# Two Helices on a Hotdog Domain: What a Thioesterase Site Asks of a Minibinder

The target is an acyl-ACP thioesterase N-terminal hotdog domain-containing protein from Flavobacteriia. Enzymes of this family release fatty acids from their carrier protein.

Target sequence: MSSAHYQMKVDVVLEHIDGLGHVNNVQYLFWVQEVAKAHWDALTASIEDAEGIWVVRNHFIEYKRPALLGNRLRIETVVKTVRGPLSERFVSIKNDVTDKLLVQCTTSWCYLELKNRRPMAVPETIQKLLLAD

The binder is an 89-residue minibinder.

Starting binder sequence: MSNEEKIKKQIKRILLLFKFLIQFIISLLQRIINFLKSGDGSEEAVKEFKDDVKESIEAIKNVIKQIARAIKKLLKLLGGEDVDDDDEQ

Predicted starting complex, target first:
């Protein structure tokens, strides 16, 4: 298990279900951001002074199969690339029982310097953590 | 929100959970009947059927757990307890 890969599991409950009986499409983006935050928190738990914050530039999300009430979801993520201040993160959301892919998302993140909120290159120490196999 | 409003909300939640449970059971039975009627014994068809059944059973189990938690919360509300407990997600 490398630090580059992270996963979390979620049970689908009524609060996730919209009026059509499916998980609300916006809910998946919430989970995409949650797993990214959880991964970042895990990677930086031992780093005292991360000098920046991540903001989203864009998401490209594909809804392949709906998730339904009572499904157990496995949400997996990995950072694919880091270039200057930009990183590209992949997230997949699968049915944990059948391993079928439900949703996938690629997110472009921009690293900002904490004090001035301007883009800054991701430090090499952080790049190594994000991309480690 | 008043305790009475919390109780009404919880009752509606429990009723909706039962509605979904019944629908899932009916869907599982219909899936089984449709597979048997198909007569398709191919490796692909059997695998897809087994996956569908497994998924349905696990979802049914999880909905039953959600019902149990919702009933427990209702009983606490009826006993006059404050139920801003941990989330049930």
């Amino acid at each position: 298990m490398s630090s580059a890969h992270y996963q979390m599991k979620v049970d689908v409950v009524l609060e996730h279900i919209d009026g059509l009986g499916h998980v609300n499409n916006v809910q998946y983006l919430f989970w995409v951001q949650e797993v990214a935050k959880a991964h970042w928190d895990a990677l930086t738990a031992s780093i005292e002074d991360a000098e920046g914050i991540w903001v989203v530039r864009n998401h490209f999300i594909e809804y392949k199969r709906p998730a339904l009430l009572g499904n157990r979801l496995r949400i997996e993520t990995v950072v694919k690339t880091v270039r200057g201040p930009l990183s590209e993160r992949f997230v997949s959301i699968k049915n944990d029982v059948t391993d079928k892919l439900l949703v996938q998302c690629t997110t472009s993140w921009c690293y900002l310097e904490l004090k001035n909120r301007r883009p800054m290159a991701v430090p090499e120490t952080i790049q190594k953590l994000l991309l480690a196999d | 929100m008043s305790n009475e409003e919390k109780i009404k909300k919880q009752i509606k939640r429990i009723l909706l959970l039962f509605k979904f449970l019944i629908q899932f059971i009916i869907s599982l039975l219909q899936r089984i009947i449709n597979f048997l009627k198909s007569g398709d014994g191919s490796e692909e068809a059997v695998k897809e059927f087994k996956d569908d059944v497994k998924e349905s059973i696990e979802a049914i189990k999880n909905v039953i757990k959600q019902i149990a938690r919702a009933i427990k919360k209702l009983l606490k509300l009826l006993g006059g307890e404050d139920v801003d407990d941990d989330d049930e997600q």

The target site combines a short helical stretch (Leu14, Glu15), strand residues (Asp11, Val12, Gly70, Asn71, Arg72, Asn95) and loops that include Val13, Leu68, Leu69, Val97, Thr98 and Lys100. It is therefore greasy around the leucines and valines, and polar or charged towards Asn95 and Lys100.

Two binder helices cover it. In helix 1, Leu16, Leu17, Phe20 and Phe24 lie against target Leu14 or Leu69, while Arg13 pairs with Glu15. In helix 2, Glu48 and Asp52 form salt bridges with Lys100, and Glu55, Ala59, Asn62 and Gln66 run along the strands.

The structures and the outcomes below all come from computation; nothing here was measured. Each trial is compared with the parent sequence, meaning the best design so far.

## 1. L16Q, F24Q, E48D, Q66K

Two edits fell in helix 1, where Leu16 packed on target Leu14 and Phe24 on Leu69. Two fell in helix 2, where Glu48 held a salt bridge with Lys100 and Gln66 hydrogen-bonded to the backbone of Val12 while resting on Val13.

Together they are expected to reduce affinity severely, and the parent sequence stayed as it was. The variant could not be placed on the target with confidence, so its new contacts are unknown. A likely contributor is the pair of polar glutamines facing leucines, though the four edits cannot be separated.

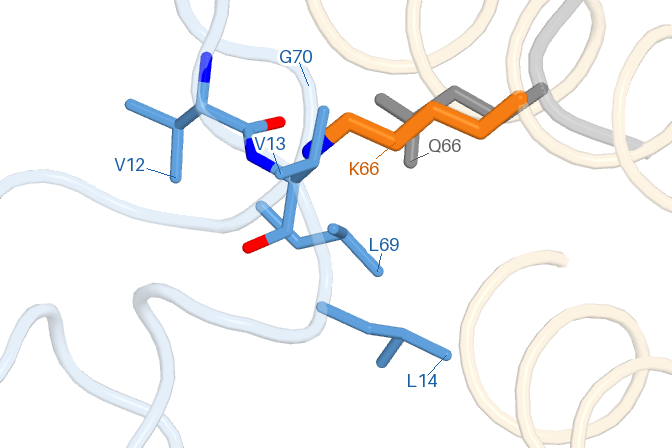
Close-up of Q66K laid onto the earlier design's pose, with the old side chain gray, the new one orange and target residues Val12, Val13, Leu14, Leu69 and Gly70 blue. Dashes in these pictures mark polar contacts in a single prediction; the text follows the consensus of the predictions, so the two can differ.

## 2. F20S, F24W, E55R, Q89K

Phe20 in helix 1 packed on Leu14 and Leu69, and Phe24 on Leu69. In helix 2, Glu55 hydrogen-bonded to Asn95 and packed on Asn95 and Thr98. Gln89, in the C-terminal tail, only grazed Val13.

This set is predicted to destabilize the complex strongly, so none of it was kept. The model gave no dependable placement for the new side chains. Serine is small and polar, and probably cannot replace the greasy surface of Phe20, but the other three edits may also have contributed.

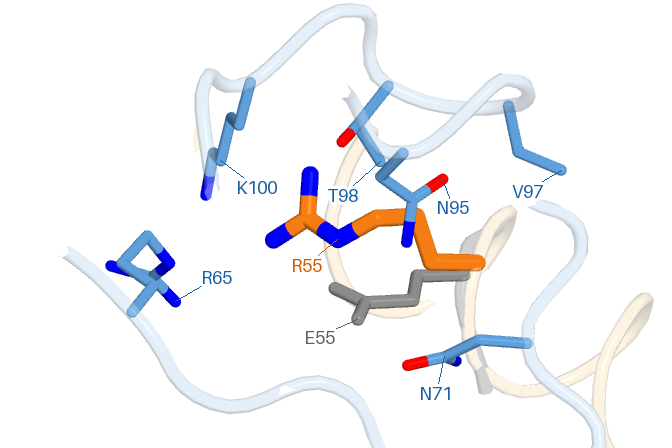
Close-up of E55R laid onto the earlier design's pose, with target residues Arg65, Asn71, Asn95, Val97, Thr98 and Lys100.

## 3. E55K, Q66R

Both edits put a positive charge on helix 2. Glu55 had its hydrogen bond to Asn95 and its packing on Asn95 and Thr98; Gln66 had its hydrogen bond to the Val12 backbone and its contact with Val13.

The pair ranks far lower than the parent sequence, which was retained. Again, no trustworthy interface emerged. One plausible reason is that Lys55 brings positive charge to the side of the site where target Lys100 already sits, but the share due to Arg66 is unresolved.

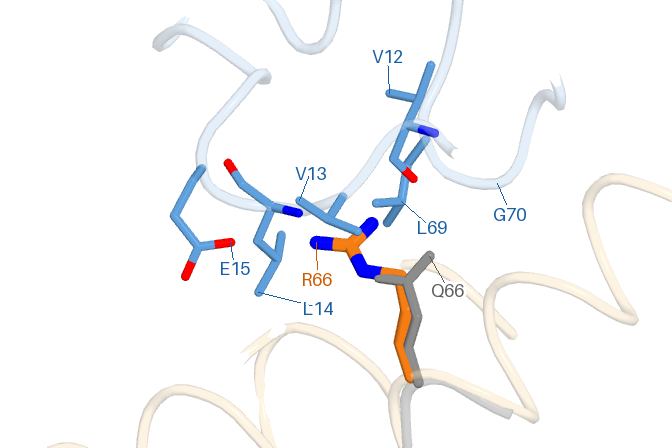
Close-up of Q66R laid onto the earlier design's pose, with target residues Val12, Val13, Leu14, Glu15, Leu69 and Gly70.

## 4. L16F, L17T, A59H, Q66N

In helix 1, Leu16 and Leu17 both packed on target Leu14. In helix 2, Ala59 lay against Gly70, and Gln66 made its hydrogen bond to the Val12 backbone and touched Val13.

The combination is expected to hurt badly, and the parent sequence did not change. The binding arrangement became uncertain, leaving no new contacts to interpret. Thr17 is shorter and more polar than leucine, which probably suits Leu14 less well, but no single edit can be blamed.

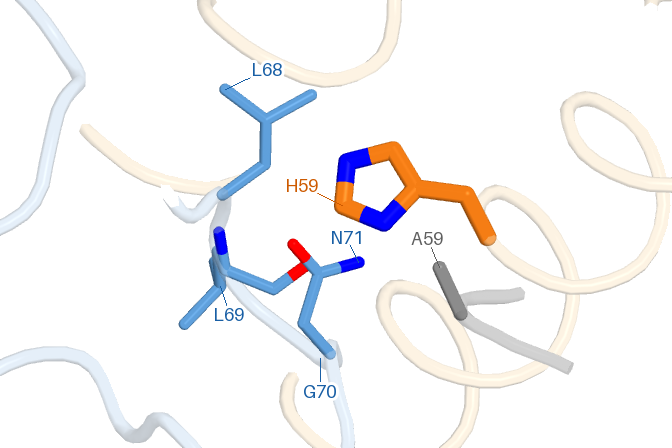
Close-up of A59H, with target residues Leu68, Leu69, Gly70 and Asn71.

## 5. A59L, Q66A

Both edits were in helix 2. Ala59 packed on target Gly70, and Gln66 combined a hydrogen bond to the Val12 backbone with packing on Val13.

A large loss of affinity is predicted, and neither edit was carried forward. The variant had no reliable pose. Ala66 has no side-chain amide with which to hydrogen-bond, and Leu59 is bulkier than alanine; the result does not show which mattered more.

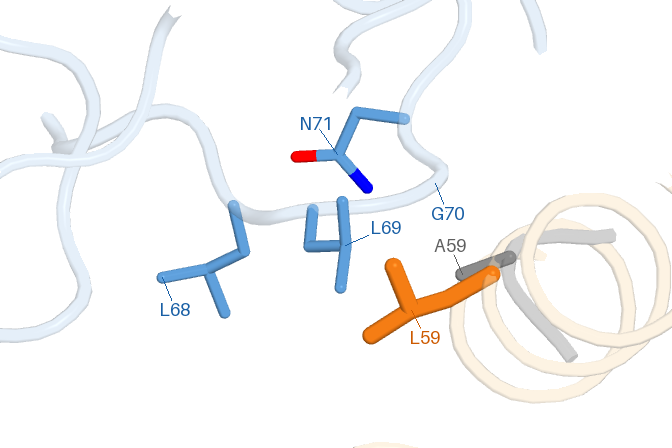
Close-up of A59L laid onto the earlier design's pose, with target residues Leu68, Leu69, Gly70 and Asn71.

## 6. F20R, E88D

Phe20, in helix 1, packed on target Leu14 and Leu69. Glu88, in the C-terminal tail, made only slight contact with Val13, and its replacement kept the negative charge.

The pair is expected to reduce affinity, plainly though less drastically than the sets before it, and the parent sequence stood. The modelled interface was not reliable. The charge on Arg20 probably sits poorly among leucines, and since E88D is a mild change at a marginal contact, F20R is the likelier cause.

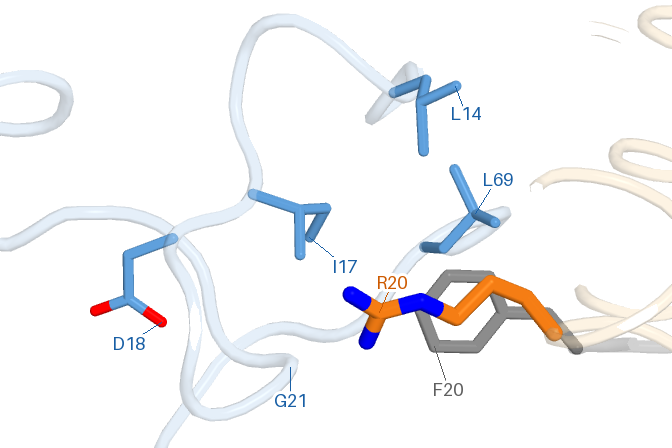
Close-up of F20R, with target residues Leu14, Ile17, Asp18, Gly21 and Leu69.

## 7. E55G, Q66M

These edits returned to two helix 2 positions: Glu55, with its hydrogen bond to Asn95 and packing on Asn95 and Thr98, and Gln66, bonded to the Val12 backbone and resting on Val13.

The predicted affinity was essentially unchanged, and the parent sequence was kept. Gly55 retained only faint contact with Val97 and Thr98. Met66 lost the hydrogen bond but packed on Val13 and Leu69. Elsewhere, Phe24 gained Leu68 and Ala59 lost Gly70. Perhaps the greasy contacts of Met66 offset what was lost at position 55.

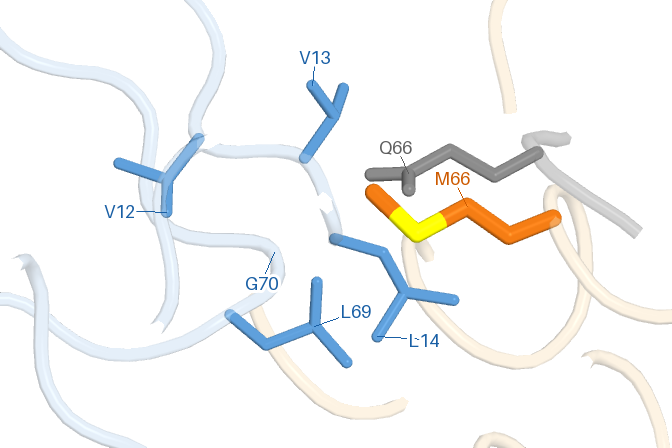
Close-up of Q66M, with target residues Val12, Val13, Leu14, Leu69 and Gly70.

## 8. E58V, A59Q

Neighbouring residues in helix 2 changed here. Glu58 packed on target Val97, and Ala59 on Gly70.

The pair is predicted to stabilize the complex by a large margin, and both edits entered the parent sequence. Val58 packed on Val97 and also on Arg72. Gln59 kept its contact with Gly70 and added a hydrogen bond to the backbone of Leu69. The gain came even though Asp52 lost its salt bridge with Lys100. An uncharged side chain beside Val97 and a new polar contact at Leu69 are both reasonable explanations, but the two were never tested apart.

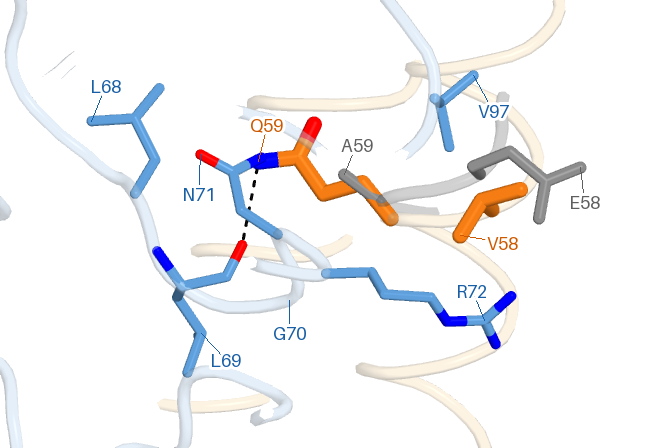
Close-up of A59Q and E58V, with target residues Leu68, Leu69, Gly70, Asn71, Arg72 and Val97.

## 9. L17M, D86K

Leu17, in helix 1, packed on target Leu14. Asp86, in the C-terminal tail, had no lasting contact with the target.

The variant ranks higher, and both edits were carried forward. Met17 still packed on Leu14, and Lys86 still touched nothing steadily. Around them, Phe24 gained Leu68 and Asp52 regained its salt bridge with Lys100, while Gln66 lost a hydrogen bond to the Leu14 backbone. The edited residues' own contacts do not explain the improvement.

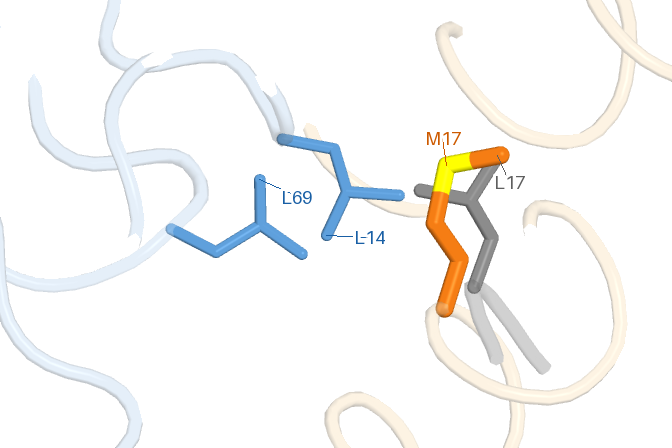
Close-up of L17M, with target residues Leu14 and Leu69.

## 10. F20Y, E43K, D51L, K76R

Phe20, in helix 1, packed on target Leu14, Ile17, Gly21 and Leu69. In helix 2, Asp51 brushed Thr98, while Glu43 and Lys76 lay away from the target.

Together the four are expected to enhance affinity, and all joined the parent sequence. Tyr20 kept every contact of Phe20, Leu51 brushed Val97 as well as Thr98, and Lys43 and Arg76 remained clear of the target. Asp52 again lost its salt bridge with Lys100. Swapping a charge for a greasy side chain near Val97 may have helped, but these small contact changes leave much unexplained.

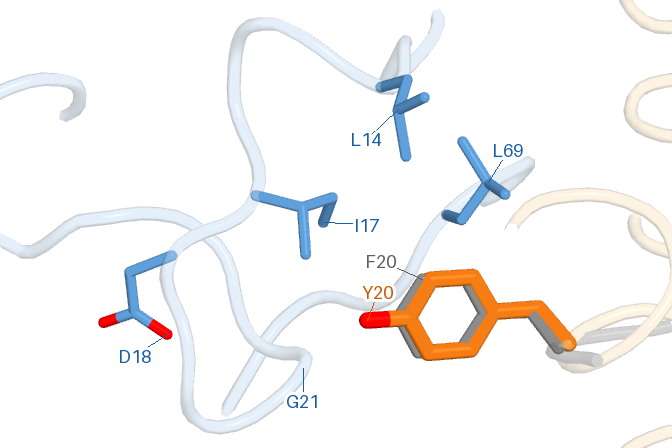
Close-up of F20Y, with target residues Leu14, Ile17, Asp18, Gly21 and Leu69.

## 11. E48H, L51I

Both edits were in helix 2, at the Lys100 end of the site. Glu48 formed a salt bridge with Lys100, and Leu51 lightly touched Val97 and Thr98.

The computed ranking hardly moved, so the parent sequence remained. His48 made no steady contact, whereas Ile51 packed more firmly on Thr98. The better packing may have compensated for the lost salt bridge.

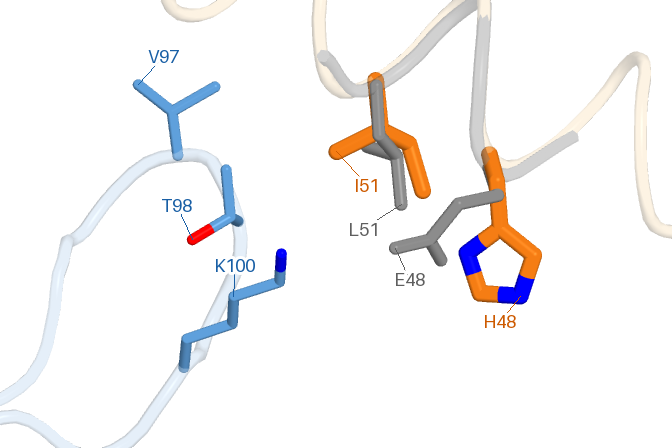
Close-up of L51I and E48H, with target residues Val97, Thr98 and Lys100.

## 12. R13A, Q89L

Arg13, in helix 1, packed on target Leu14 and formed a salt bridge with Glu15. Gln89, the last residue of the tail, had no steady contact.

Predicted affinity came out level with the parent sequence, which was kept. Ala13 barely reached Leu14, but Leu89 now packed on Leu14 and Glu15, and Met17 added Leu69. The new greasy contacts plausibly made up for the lost salt bridge.

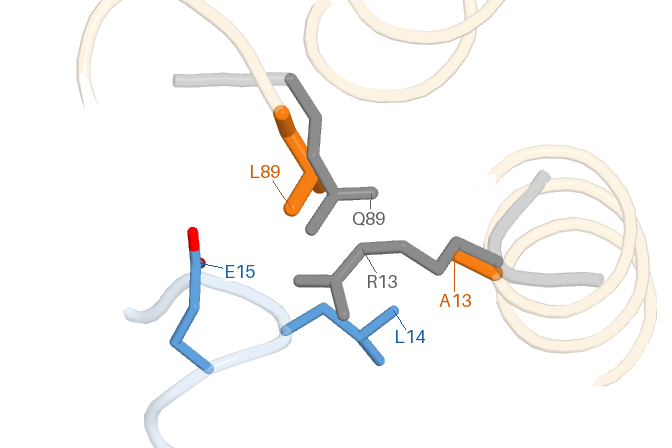
Close-up of R13A and Q89L, with target residues Leu14 and Glu15.

## 13. L16I, Y20D, L51F, K54R

In helix 1, Leu16 packed on target Leu14, and Tyr20 covered Leu14, Ile17, Gly21 and Leu69. In helix 2, Leu51 skimmed Val97 and Thr98, and Lys54 packed on Val97.

This group is predicted to destabilize the complex severely, and the parent sequence was unchanged. No credible binding pose was found. Asp20 is the most disruptive change on chemical grounds, placing a negative charge where an aromatic ring had met leucines, though the other edits cannot be cleared.

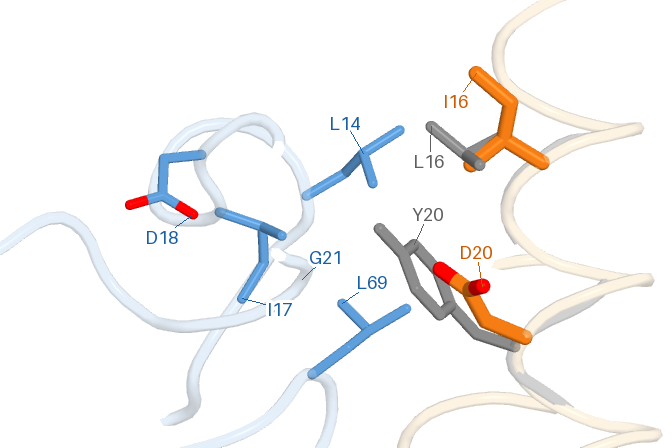
Close-up of Y20D and L16I laid onto the earlier design's pose, with target residues Leu14, Ile17, Asp18, Gly21 and Leu69.

## 14. R13K, E55D, Q59Y, Q66R

Arg13 paired with Glu15 and packed on Leu14. In helix 2, Glu55 hydrogen-bonded to Asn71 and Asn95 and packed on Asn95, Val97 and Thr98; Gln59 hydrogen-bonded to the Leu69 backbone and packed on Gly70; Gln66 bonded to the Val12 backbone and touched Val13.

The set ranks far below the parent sequence, and nothing was adopted. Its interface could not be resolved with confidence. R13K and E55D preserve charge, so the aromatic Tyr59 or the charged Arg66 may have done more damage, but that is only an inference.

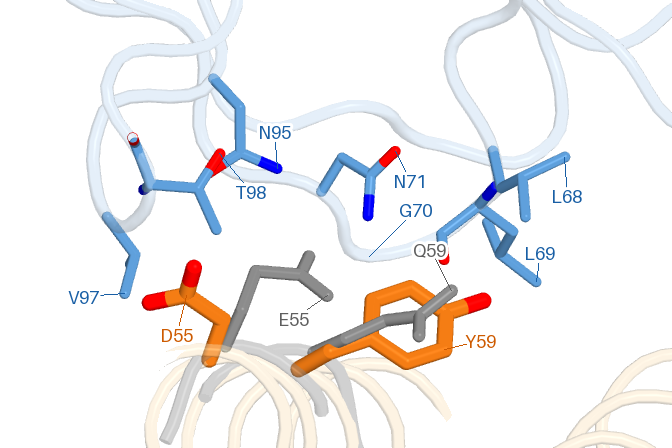
Close-up of Q59Y and E55D laid onto the earlier design's pose, with target residues Leu68, Leu69, Gly70, Asn71, Asn95, Val97 and Thr98.

## 15. Y20F, K54A, E55T, Q59W

Tyr20 packed on Leu14, Ile17, Gly21 and Leu69. In helix 2, Lys54 packed on Val97, Glu55 held Asn71 and Asn95 by hydrogen bonds, and Gln59 held the Leu69 backbone and lay on Gly70.

Affinity is expected to fall steeply, and the parent sequence survived intact. The new contacts could not be assigned. Phe20 had served in earlier parent sequences, so the cause more likely lies among the three helix 2 edits.

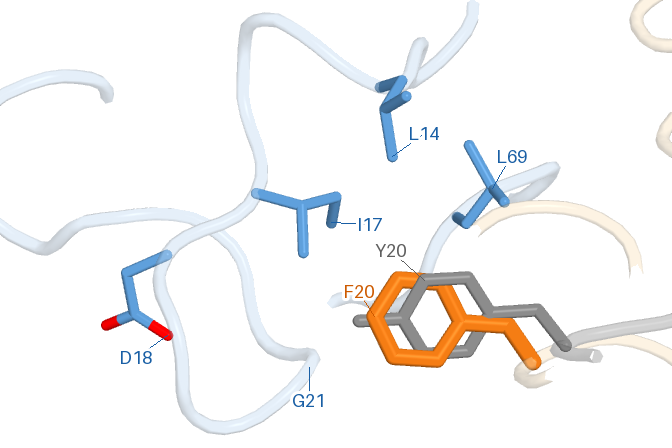
Close-up of Y20F, with target residues Leu14, Ile17, Asp18, Gly21 and Leu69.

## 16. L51M, E55A

In helix 2, Leu51 made light contact with Val97 and Thr98, and Glu55 hydrogen-bonded to Asn71 and Asn95 while packing on Asn95, Val97 and Thr98.

The prediction shows no meaningful change, so the parent sequence stayed. Met51 reproduced the light contacts. Ala55 kept only Val97, but Asp52 regained its salt bridge with Lys100, which may have balanced the loss.

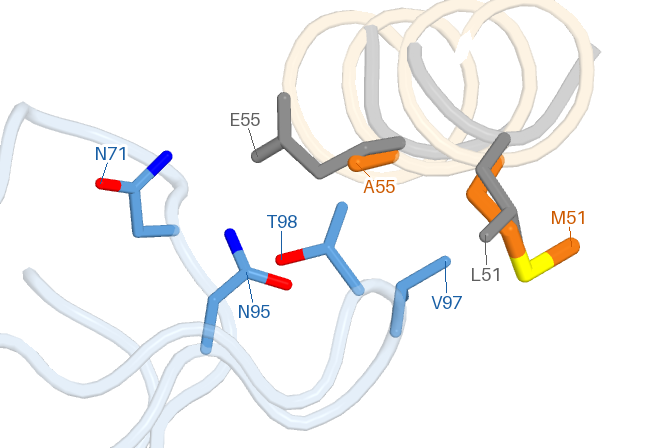
Close-up of E55A and L51M, with target residues Asn71, Asn95, Val97 and Thr98.

## 17. R13G, Y20K

Both edits were in helix 1. Arg13 packed on Leu14 and paired with Glu15, while Tyr20 packed on Leu14, Ile17, Gly21 and Leu69.

The pair is expected to hurt affinity greatly, and neither edit was accepted. The variant lacked a dependable pose. Lys20 probably fails for want of an aromatic ring against the leucines, though Gly13 may add to the damage.

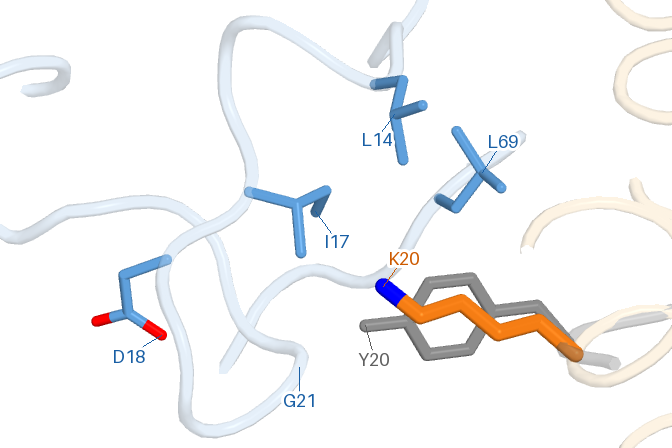
Close-up of Y20K laid onto the earlier design's pose, with target residues Leu14, Ile17, Asp18, Gly21 and Leu69.

## The best design and what this target wants

The best design is the parent sequence set in trial 10. It carries L17M, F20Y, E43K, D51L, E58V, A59Q, K76R and D86K, and is predicted to bind far better than the start.

Final binder sequence: MSNEEKIKKQIKRILLMFKYLIQFIISLLQRIINFLKSGDGSKEAVKEFKLDVKESIVQIKNVIKQIARAIKKLLRLLGGEDVDDKDEQ

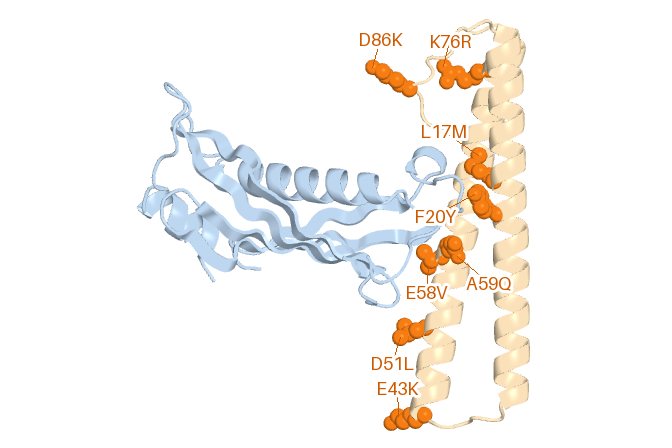
The whole final complex, with the target pale blue, the binder pale orange and the side chains that differ from the start shown as orange spheres.

The predictions favor a greasy helix 1 against target Leu14 and Leu69. Position 20 gives the most consistent lesson: phenylalanine and tyrosine both appeared in favored designs, while serine, arginine, aspartate and lysine all appeared in losing sets. Position 17 accepts leucine or methionine. Leucine at 16 and phenylalanine at 24 are the safe choices, since every set that changed them fell, always in company.

On helix 2, valine at 58 suits Val97, and glutamine at 59 suits the Leu69 backbone and Gly70. Histidine, leucine, tyrosine and tryptophan at 59 all came in losing sets. Glutamine at 66 is a sound default; methionine was tolerated alongside E55G, but lysine and arginine are best avoided. At 55, glutamate makes the richest contacts, yet glycine and alanine held level in their pairs, so its hydrogen bonds seem dispensable. Lysine or arginine there looks risky.

The salt bridges from Arg13 to Glu15 and from Glu48 to Lys100 appear useful but replaceable, because each was lost without a clear penalty when a neighbouring or tail residue packed better. Most edits were tested in groups, so these remain preferences to test one at a time.